The binder covers one face of a helix in the target, a response regulatory domain-containing protein. This face is mostly greasy, with acidic residues at one end and a loop carrying lysine, proline, valine and histidine alongside. The structures here are models, and every change in binding is a computed prediction that no experiment has tested.

Target sequence: MADPTSTTTPKPRVLVADDEQVIANTLAIILNQAGFEARAVFSGEKAVESLDSFQPDMLISDVIMTGMTGIEAAIITRNKLPKCKILLFSGQAATADLLEKARTQGHEFEILAKPVHPTDLLAKLRG

Starting minibinder, 63 residues: QKKKKKKLEKYYEKLQTLIFLLEYFIELFESSDGGTSEEIKKIIVEDKKKVVEIIEKIIKLLQ

The two are predicted to dock like this:
């Protein structure tokens, strides 16, 4: 049985990108409660800007965002942090074409179907 | 018309995700006592405010 006062294991660092600030912030709170070190960012550009300073172990991102898409941010993240686990929130048919285009260009990513349920998110990050 | 449809779809997806987040924290609130209940209430209130805001945007867009 783990004793929280006797073991200090580094928390996995999770970067959460969603242009809906309330969603990004709320997901980060859930992850922090679940034993991760989570930070919310509200654009793909900010996600990319945060890579050097935050050094995430995981990036979770909405695909469709104003400006840089989650796919674009994920490609940059994979190039800079090859060990970073990447999970994209993919909506209905609206994102299928974007994901297929990325796949034909050699970029495949793990997907979580929207709408995002917290228990599904936690399962994906822990599995 | 196509632009309006895309906005509606995006609002709908945000709304559905927010409802899941609300359900998650309402369940946490029901199982919590003491100080953590107050922080959970703040989260519920903020998420609820966003739900109302999105509904108002949908109504305005349909006019």
């Amino acid at each position: 049985m783990a004793d929280p006062t006797s073991t200090t294991t580094p928390k996995p660092r999770v970067l959460v990108a969603d242009d809906e600030q309330v969603i990004a912030n709320t997901l980060a709170i859930i992850l922090n409660q679940a034993g991760f070190e989570a930070r919310a960012v509200f654009s793909g550009e900010k996600a990319v800007e945060s890579l050097d300073s935050f050094q995430p172990d995981m990036l979770i991102s909405d695909v469709i965002m104003t400006g840089m898409t989650g796919i674009e941010a994920a490609i940059i993240t994979r190039n800079k942090l090859p060990k970073c686990k990447i999970l994209l929130f993919s909506g209905q048919a609206a994102t299928a074409d974007l994901l297929e285009k990325a796949r034909t260009q050699g970029h495949e990513f793990e997907i979580l179907a929207k709408p995002v349920h917290p228990t599904d998110l936690l399962a994906k990050l822990r599995g | 018309q196509k632009k309006k449809k895309k906005k509606l779809e995006k609002y709908y997806e945000k709304l559905q995700t927010l409802i899941f987040l609300l359900e998650y924290f309402i369940e946490l609130f029901e199982s919590s006592d003491g100080g953590t209940s107050e922080e959970i209430k703040k989260i519920i209130v903020e998420d609820k405010k966003k739900v109302v805001e999105i509904i108002e945007k949908i109504i305005k867009l349909l006019q």

Two binder helices make the contacts. In the first, Leu18, Leu21, Tyr24 and Phe25 lay against the target's helix, while Lys10 and Lys14 faced its acidic residues. The second helix added Ile43, Asp47 and Lys50.

## Mutant 1: K3E, F20N, E30K, K49E

Phe20, on the first helix, rested against the target's Pro115, Val116 and His117. The other three residues had no steady target contact. The four substitutions together were predicted to leave binding about unchanged, so the working design stayed as it was. Asn20 kept His117 and hydrogen-bonded to the backbone of Val116, a polar exchange that may have offset the lost ring contacts.

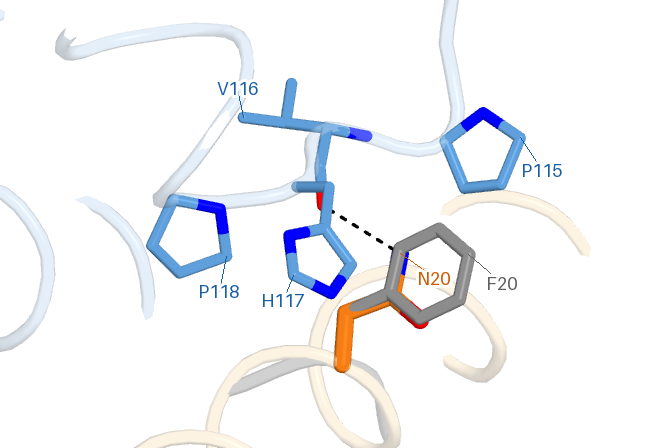
Close-up of F20N beside the target's Pro115, Val116, His117 and Pro118, with the old side chain gray, the new one orange and the target's residues blue. Only one of the repeated predictions is pictured each time, with dashes for its possible hydrogen bonds; some don't hold up in repeat predictions, and the text doesn't count them.

## Mutant 2: Q16M, L18F

Gln16 sat against the target's Pro115, and Leu18 against its Ile23. This pair brought a large predicted loss in binding and was not kept. Met16 still met Pro115, and Phe18 spread over Glu20, Val22 and Ile23. However, Lys10 lost its salt bridge with the target's Asp19, so the bulkier ring may have cost more than it gained.

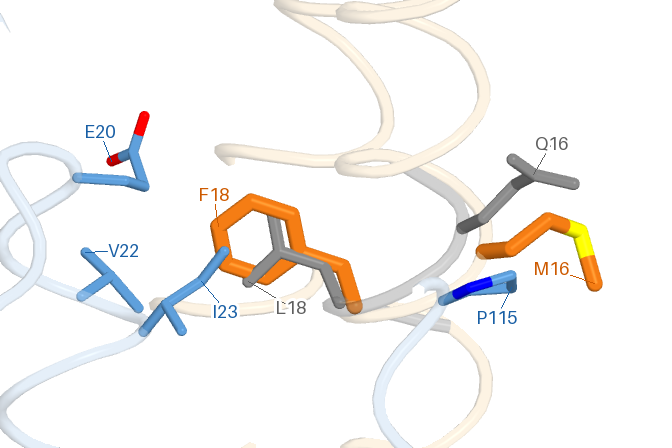
Close-up of Q16M and L18F with the target's Glu20, Val22, Ile23 and Pro115.

## Mutant 3: K10S, E13P

Lys10 formed a salt bridge with the target's Asp19 and a hydrogen bond to the backbone of Ile64. Glu13 paired with the target's Lys114. Replacing both was predicted to impair binding severely, and the working design stood. Ser10 found no steady partner and Pro13 only grazed Lys114. Neither new side chain carries a charge, which probably explains the lost salt bridges.

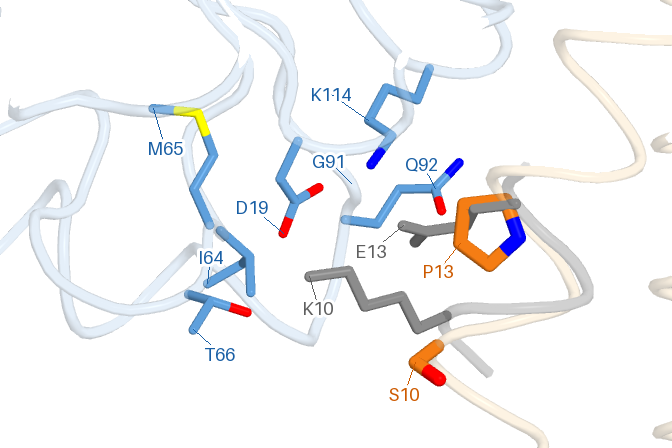
Close-up of K10S and E13P near the target's Asp19, Ile64, Gly91, Gln92 and Lys114.

## Mutant 4: T17F, L18V

Thr17 touched the target's Ile23 and hydrogen-bonded to the backbone of Val116; its neighbor Leu18 also lay on Ile23. The predicted loss was large, and neither substitution was carried forward. Phe17 reached Ile23, Leu27, Phe89 and Val116, while Val18 kept Ile23. Yet Lys10 lost Asp19 and Leu21 lost Pro118, which suggests the larger side chain at 17 disturbed its surroundings.

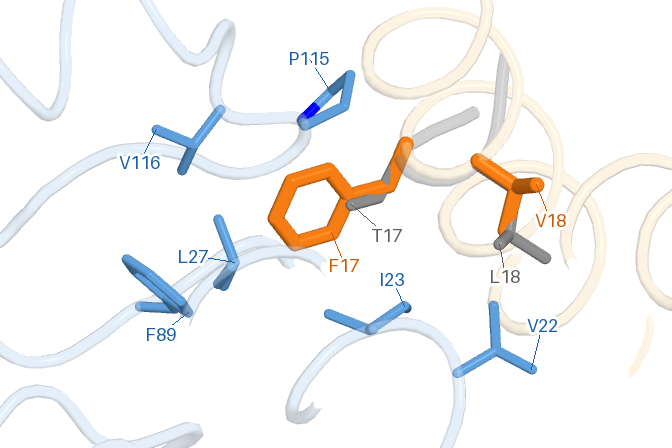
Close-up of T17F and L18V with the target's Val22, Ile23, Leu27, Phe89 and Val116.

## Mutant 5: K10Y, K14R

Lys10 still held the target's Asp19 and the backbone of Ile64, and Lys14 paired with Glu20 while touching Ile23. This mutant was predicted to bind less well, and the working design was retained. Arg14 kept its positive charge and bridged both Asp19 and Glu20. Tyr10 had no steady contact; being uncharged, it could not replace lysine's salt bridge.

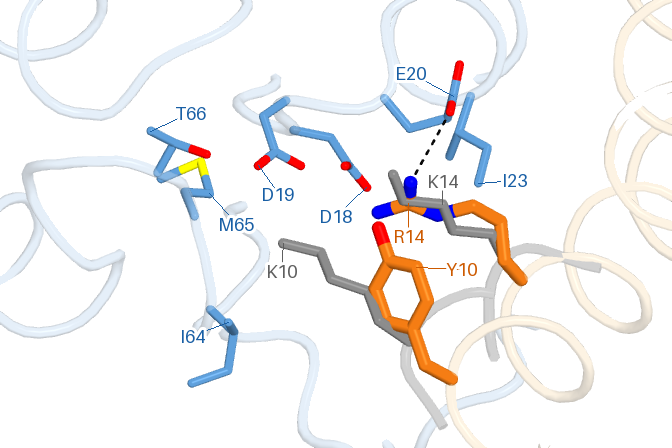
Close-up of K10Y and K14R near the target's Asp18, Asp19, Glu20, Ile23 and Ile64.

## Mutant 6: L21F, Y24P, F25I, K50A

Three of these residues lined the greasy face: Leu21 on the target's Ile23, Thr26 and Pro118, Tyr24 on Ile30 and Pro118, and Phe25 on Thr26 and Ile30. Lys50, on the second helix, paired with Glu20. Binding was predicted to suffer badly, so none of the four was kept. Phe21 gained neighbors, but Ile25 had only slight contact and Ala50 lost the salt bridge. Proline within a helix is also disruptive, a possible contributor at position 24.

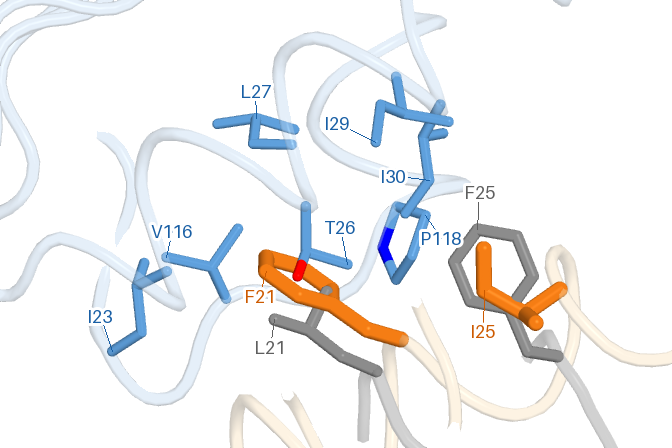
Close-up of L21F and F25I with the target's Ile23, Thr26, Leu27, Ile30 and Pro118.

## Mutant 7: T36G, I43V, E46Q, D47N

On the second helix, Ile43 lay on the target's Ile29, Glu46 brushed Val22, and Asp47 hydrogen-bonded to Thr26. Thr36, in a loop, touched nothing steadily. Together the substitutions gave a plain predicted gain, and all four entered the working design. Asn47 kept the Thr26 hydrogen bond without aspartate's charge, but Val43 made lighter contact than isoleucine. The contacts don't explain the gain, and no single substitution can be credited. Lys10 now only skimmed Ile64.

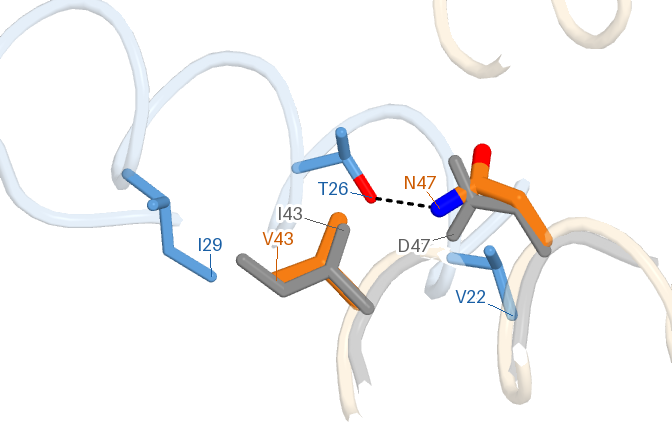
Close-up of I43V and D47N with the target's Val22, Thr26 and Ile29.

## Mutant 8: K10A, K14L, V43I, I55K

Lys14 paired with the target's Glu20, while Lys10 and Val43 made only light contacts and Ile55 none. The prediction was a plain loss, leaving the working design in place. Leu14 moved onto Ile23 and Ile43 regained Ile29, but Ala10 merely grazed Gln92. Glu13 also lost its salt bridge with Lys114, one possible contributor.

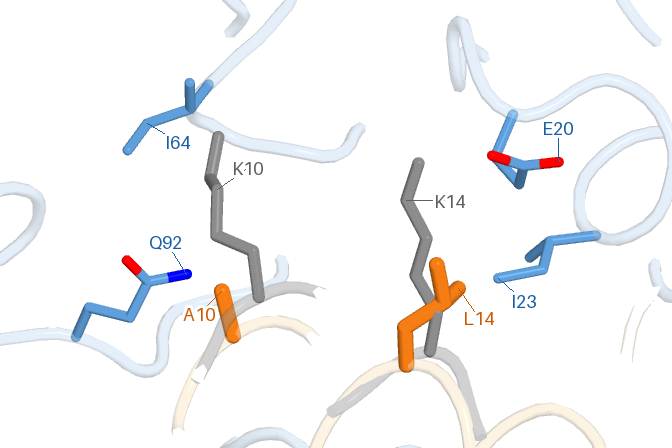
Close-up of K10A and K14L with the target's Glu20, Ile23, Ile64 and Gln92.

## Mutant 9: K14L, F25A

Lys14 was again paired with the target's Glu20, and Phe25 covered Thr26, Ile29 and Ile30. Predicted binding hardly moved, and the working design did not change. Ala25 touched nothing steadily, but Leu14 rested on Glu20 and Ile23. Leu21, Val43 and Gln46 also gained neighbors, and this added contact may have balanced the loss.

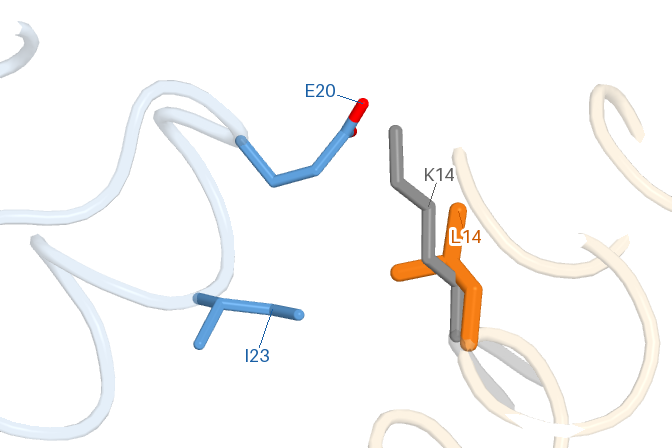
Close-up of K14L with the target's Glu20 and Ile23.

## Mutant 10: F20Y, N47F

Phe20 lay across the target's Pro115, Val116 and His117; Asn47 hydrogen-bonded to Thr26. The two substitutions were predicted to weaken binding greatly and were dropped. Tyr20 kept all three neighbors. Phe47 touched Val22 and Thr26, but its nonpolar side chain cannot make asparagine's hydrogen bond, a likely part of the cost.

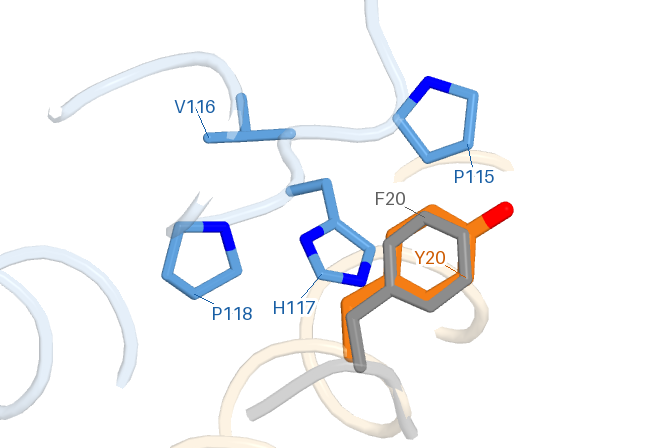
Close-up of F20Y with the target's Pro115, Val116, His117 and Pro118.

## Mutant 11: T17D, V43Q

Thr17 held the target's Ile23 and the backbone of Val116, and Val43 lightly met Thr26 and Ile29. A large loss was predicted, so the working design carried on. On paper the contacts improved: Asp17 added a salt bridge with Lys114, and Gln43 a hydrogen bond to Thr26. Lys14 exchanged Glu20 for Asp18 and Asp62. These contacts don't explain the drop.

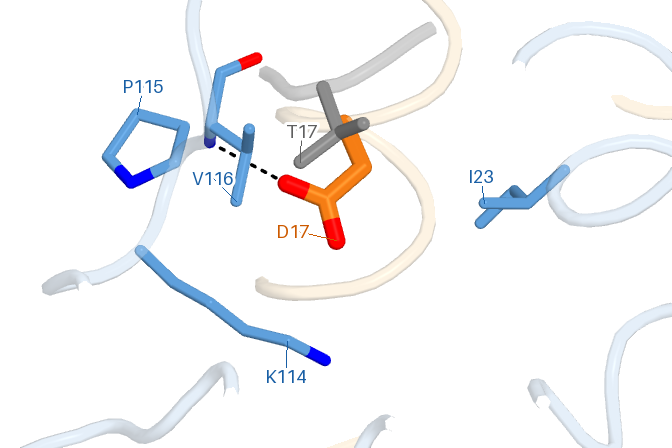
Close-up of T17D with the target's Ile23, Lys114, Pro115 and Val116.

## Mutant 12: K10Y, T17F, L18F, F20H

Four first-helix residues changed: Lys10, skimming the target's Ile64; Thr17 and Leu18, both on Ile23; and Phe20, on Pro115, Val116 and His117. Predicted binding fell sharply, and the substitutions were set aside. The two new phenylalanines made contact, but Tyr10 did not, and His20 lost Val116. Lys14 left Glu20 and came close to Lys114, where like charges probably repelled.

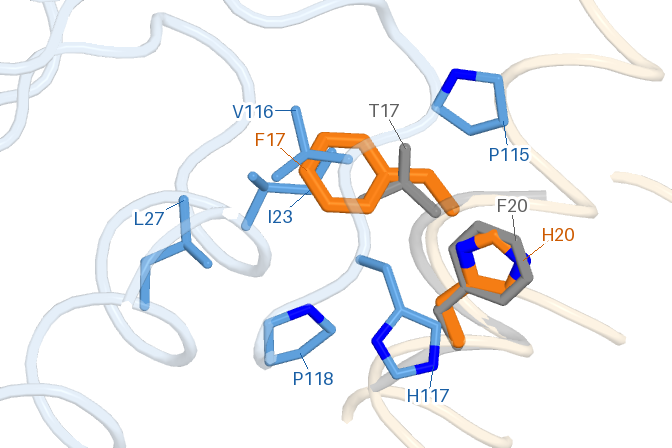
Close-up of T17F and F20H with the target's Ile23, Leu27, Pro115, Val116 and His117.

## Mutant 13: E13D, T17V, F25Y, N47G

Glu13 paired with the target's Lys114, Thr17 bonded to the backbone of Val116, Phe25 covered Thr26, Ile29 and Ile30, and Asn47 bonded to Thr26. Changing all four was predicted to impair binding strongly; the working design held. Asp13 turned to Gln92, and Tyr25 lost Ile29. Val17 and Gly47 have no polar side-chain group, so two hydrogen bonds disappeared, a plausible contributor.

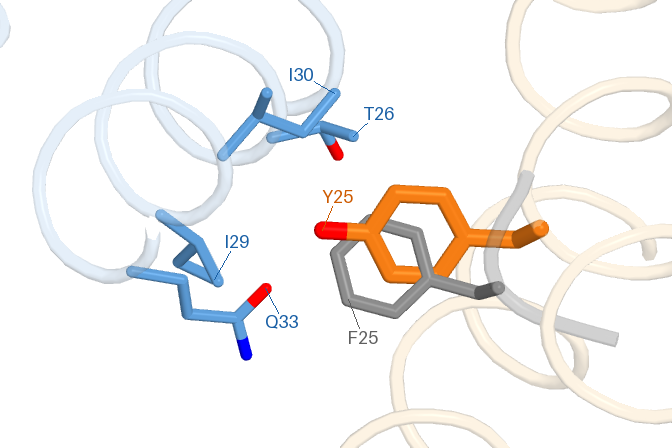
Close-up of F25Y with the target's Thr26, Ile29, Ile30 and Gln33.

## Mutant 14: E13N, L21A, Q46E, N47Q

Leu21 filled a spot between the target's Ile23, Thr26 and Pro118. Glu13 paired with Lys114, Gln46 brushed Val22, and Asn47 bonded to Thr26. This mutant also suffered a large predicted loss and was not adopted. Gln47 kept its hydrogen bond, but Asn13 lost the salt bridge. Ala21 made only faint contacts, probably because it is too small to fill leucine's place.

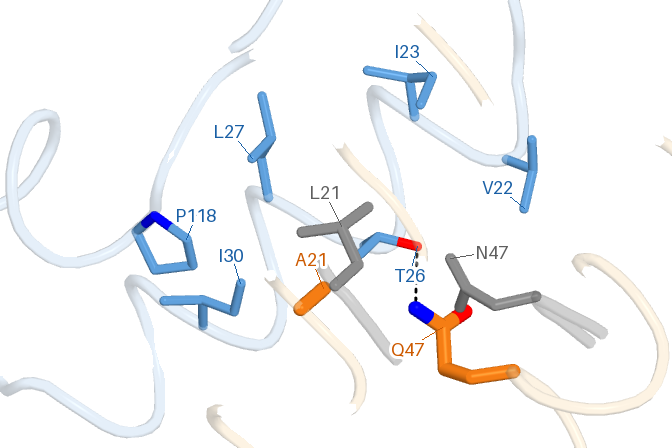
Close-up of L21A and N47Q with the target's Val22, Ile23, Thr26, Ile30 and Pro118.

## Mutant 15: Q16F, L21I, F25W, V43P

Gln16 met the target's Pro115, Leu21 met Ile23, Thr26 and Pro118, Phe25 met Thr26, Ile29 and Ile30, and Val43 lay lightly near Ile29. The result was a plain predicted loss, with no change to the working design. Phe16 and Trp25 kept their neighbors, while Ile21 traded Ile23 and Pro118 for Leu27 and Ile30. Asn47 lost Thr26, perhaps because proline at 43 disturbed the helix.

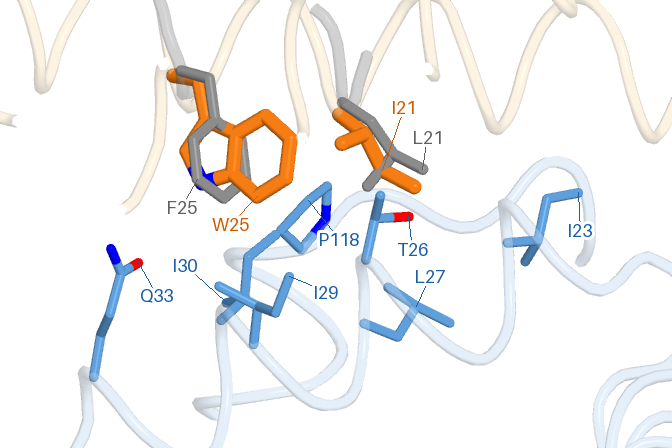
Close-up of L21I and F25W with the target's Ile23, Thr26, Leu27, Ile29 and Ile30.

## Mutant 16: K10L, L18M, L21T, N47L

Leu18 and Leu21 shared the target's Ile23, Asn47 bonded to Thr26, and Lys10 skimmed Ile64. Binding was predicted to drop heavily, and the working design remained. Met18 reached Glu20 and Ile23, and Leu47 touched Val22 and Thr26 without the hydrogen bond. Thr21 made only weak contacts, in keeping with its smaller, more polar side chain.

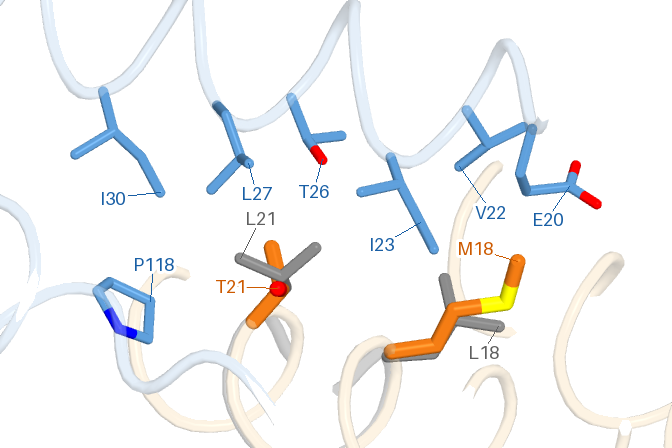
Close-up of L18M and L21T with the target's Glu20, Ile23, Thr26, Ile30 and Pro118.

## Mutant 17: F20N, E39W

Phe20 lay on the target's Pro115, Val116 and His117; Glu39, on the second helix, had no steady contact. The pair was predicted to improve binding plainly, and both substitutions joined the working design. Asn20 hydrogen-bonded to His117 and to the backbone of Val116, while Trp39 covered Gln33. New contact from the large ring at 39 may have helped, but the pair was not separated.

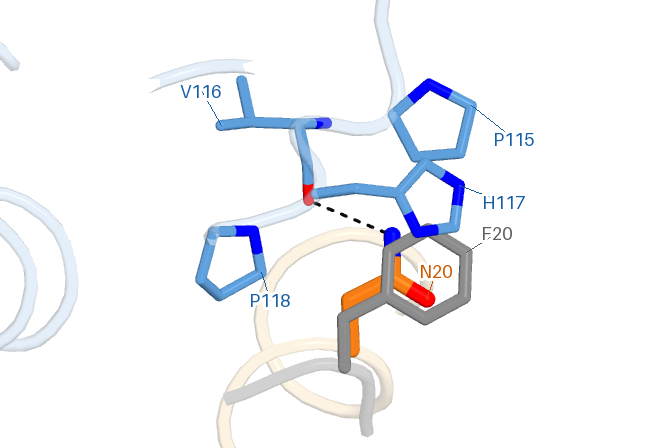
Close-up of F20N with the target's Pro115, Val116, His117 and Pro118.

## Mutant 18: K10A, L18Q, Y24L, Q46R

Lys10 was again bridged to the target's Asp19, Leu18 lay on Ile23, Tyr24 on Ile30 and Pro118, and Gln46 brushed Val22. The four substitutions brought a large predicted loss and were rejected. The model did not settle on a reliable placement for this mutant, so its new contacts cannot be read. Losing lysine's charge at 10 is one possible factor.

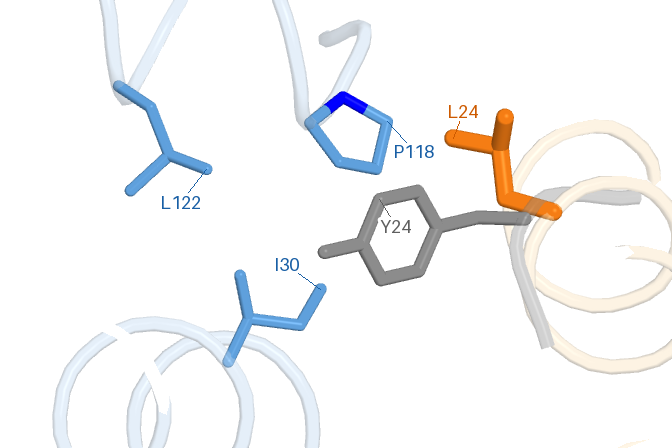
Y24L laid onto the earlier design's pose, near the target's Ile30, Pro118 and Leu122.

## The final design

The best design overall was the one from mutant 17, carrying F20N, T36G, E39W, I43V, E46Q and D47N. Its predicted gain over the start was large.

Final sequence: QKKKKKKLEKYYEKLQTLINLLEYFIELFESSDGGGSEWIKKVIVQNKKKVVEIIEKIIKLLQ

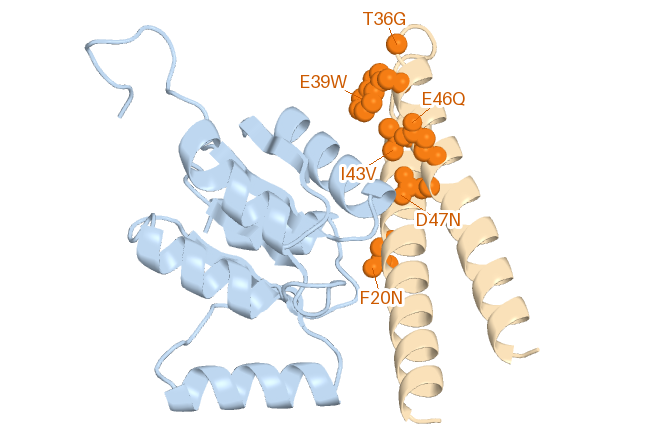
The whole final complex, with the target pale blue, the binder pale orange and the side chains that differ from the start as orange spheres.

## What this target wants from a binder

The predictions favor leucine at 18 and 21, against the target's Ile23 and its neighbors. Every replacement tried there, larger, smaller or more polar, sat in a losing mutant, though always alongside other changes. Tyr24 has similar but thinner support. Phe25 is less certain: alanine there, together with K14L, left predicted binding unchanged.

Near the target's acidic Asp18, Asp19, Glu20 and Asp62, positive charge suits positions 10, 14 and 50. The case at 14 is softer, since leucine was tolerated once. Glu13 suits the target's Lys114.

Beside Val116 and His117, asparagine at 20 looks better placed than tyrosine or histidine. Threonine is favored at 17, although its hydrogen bond is absent from the final model, so that bond cannot be the whole reason. At 47, asparagine bonded to the target's Thr26 is the safest choice; glutamine kept that bond and still appeared in a losing mutant. Tryptophan at 39 is promising but was never tested alone.

What to avoid is proline within the helices, uncharged replacements for Lys10, and extra bulk at 17 or 18. More contacts did not reliably mean better predicted binding.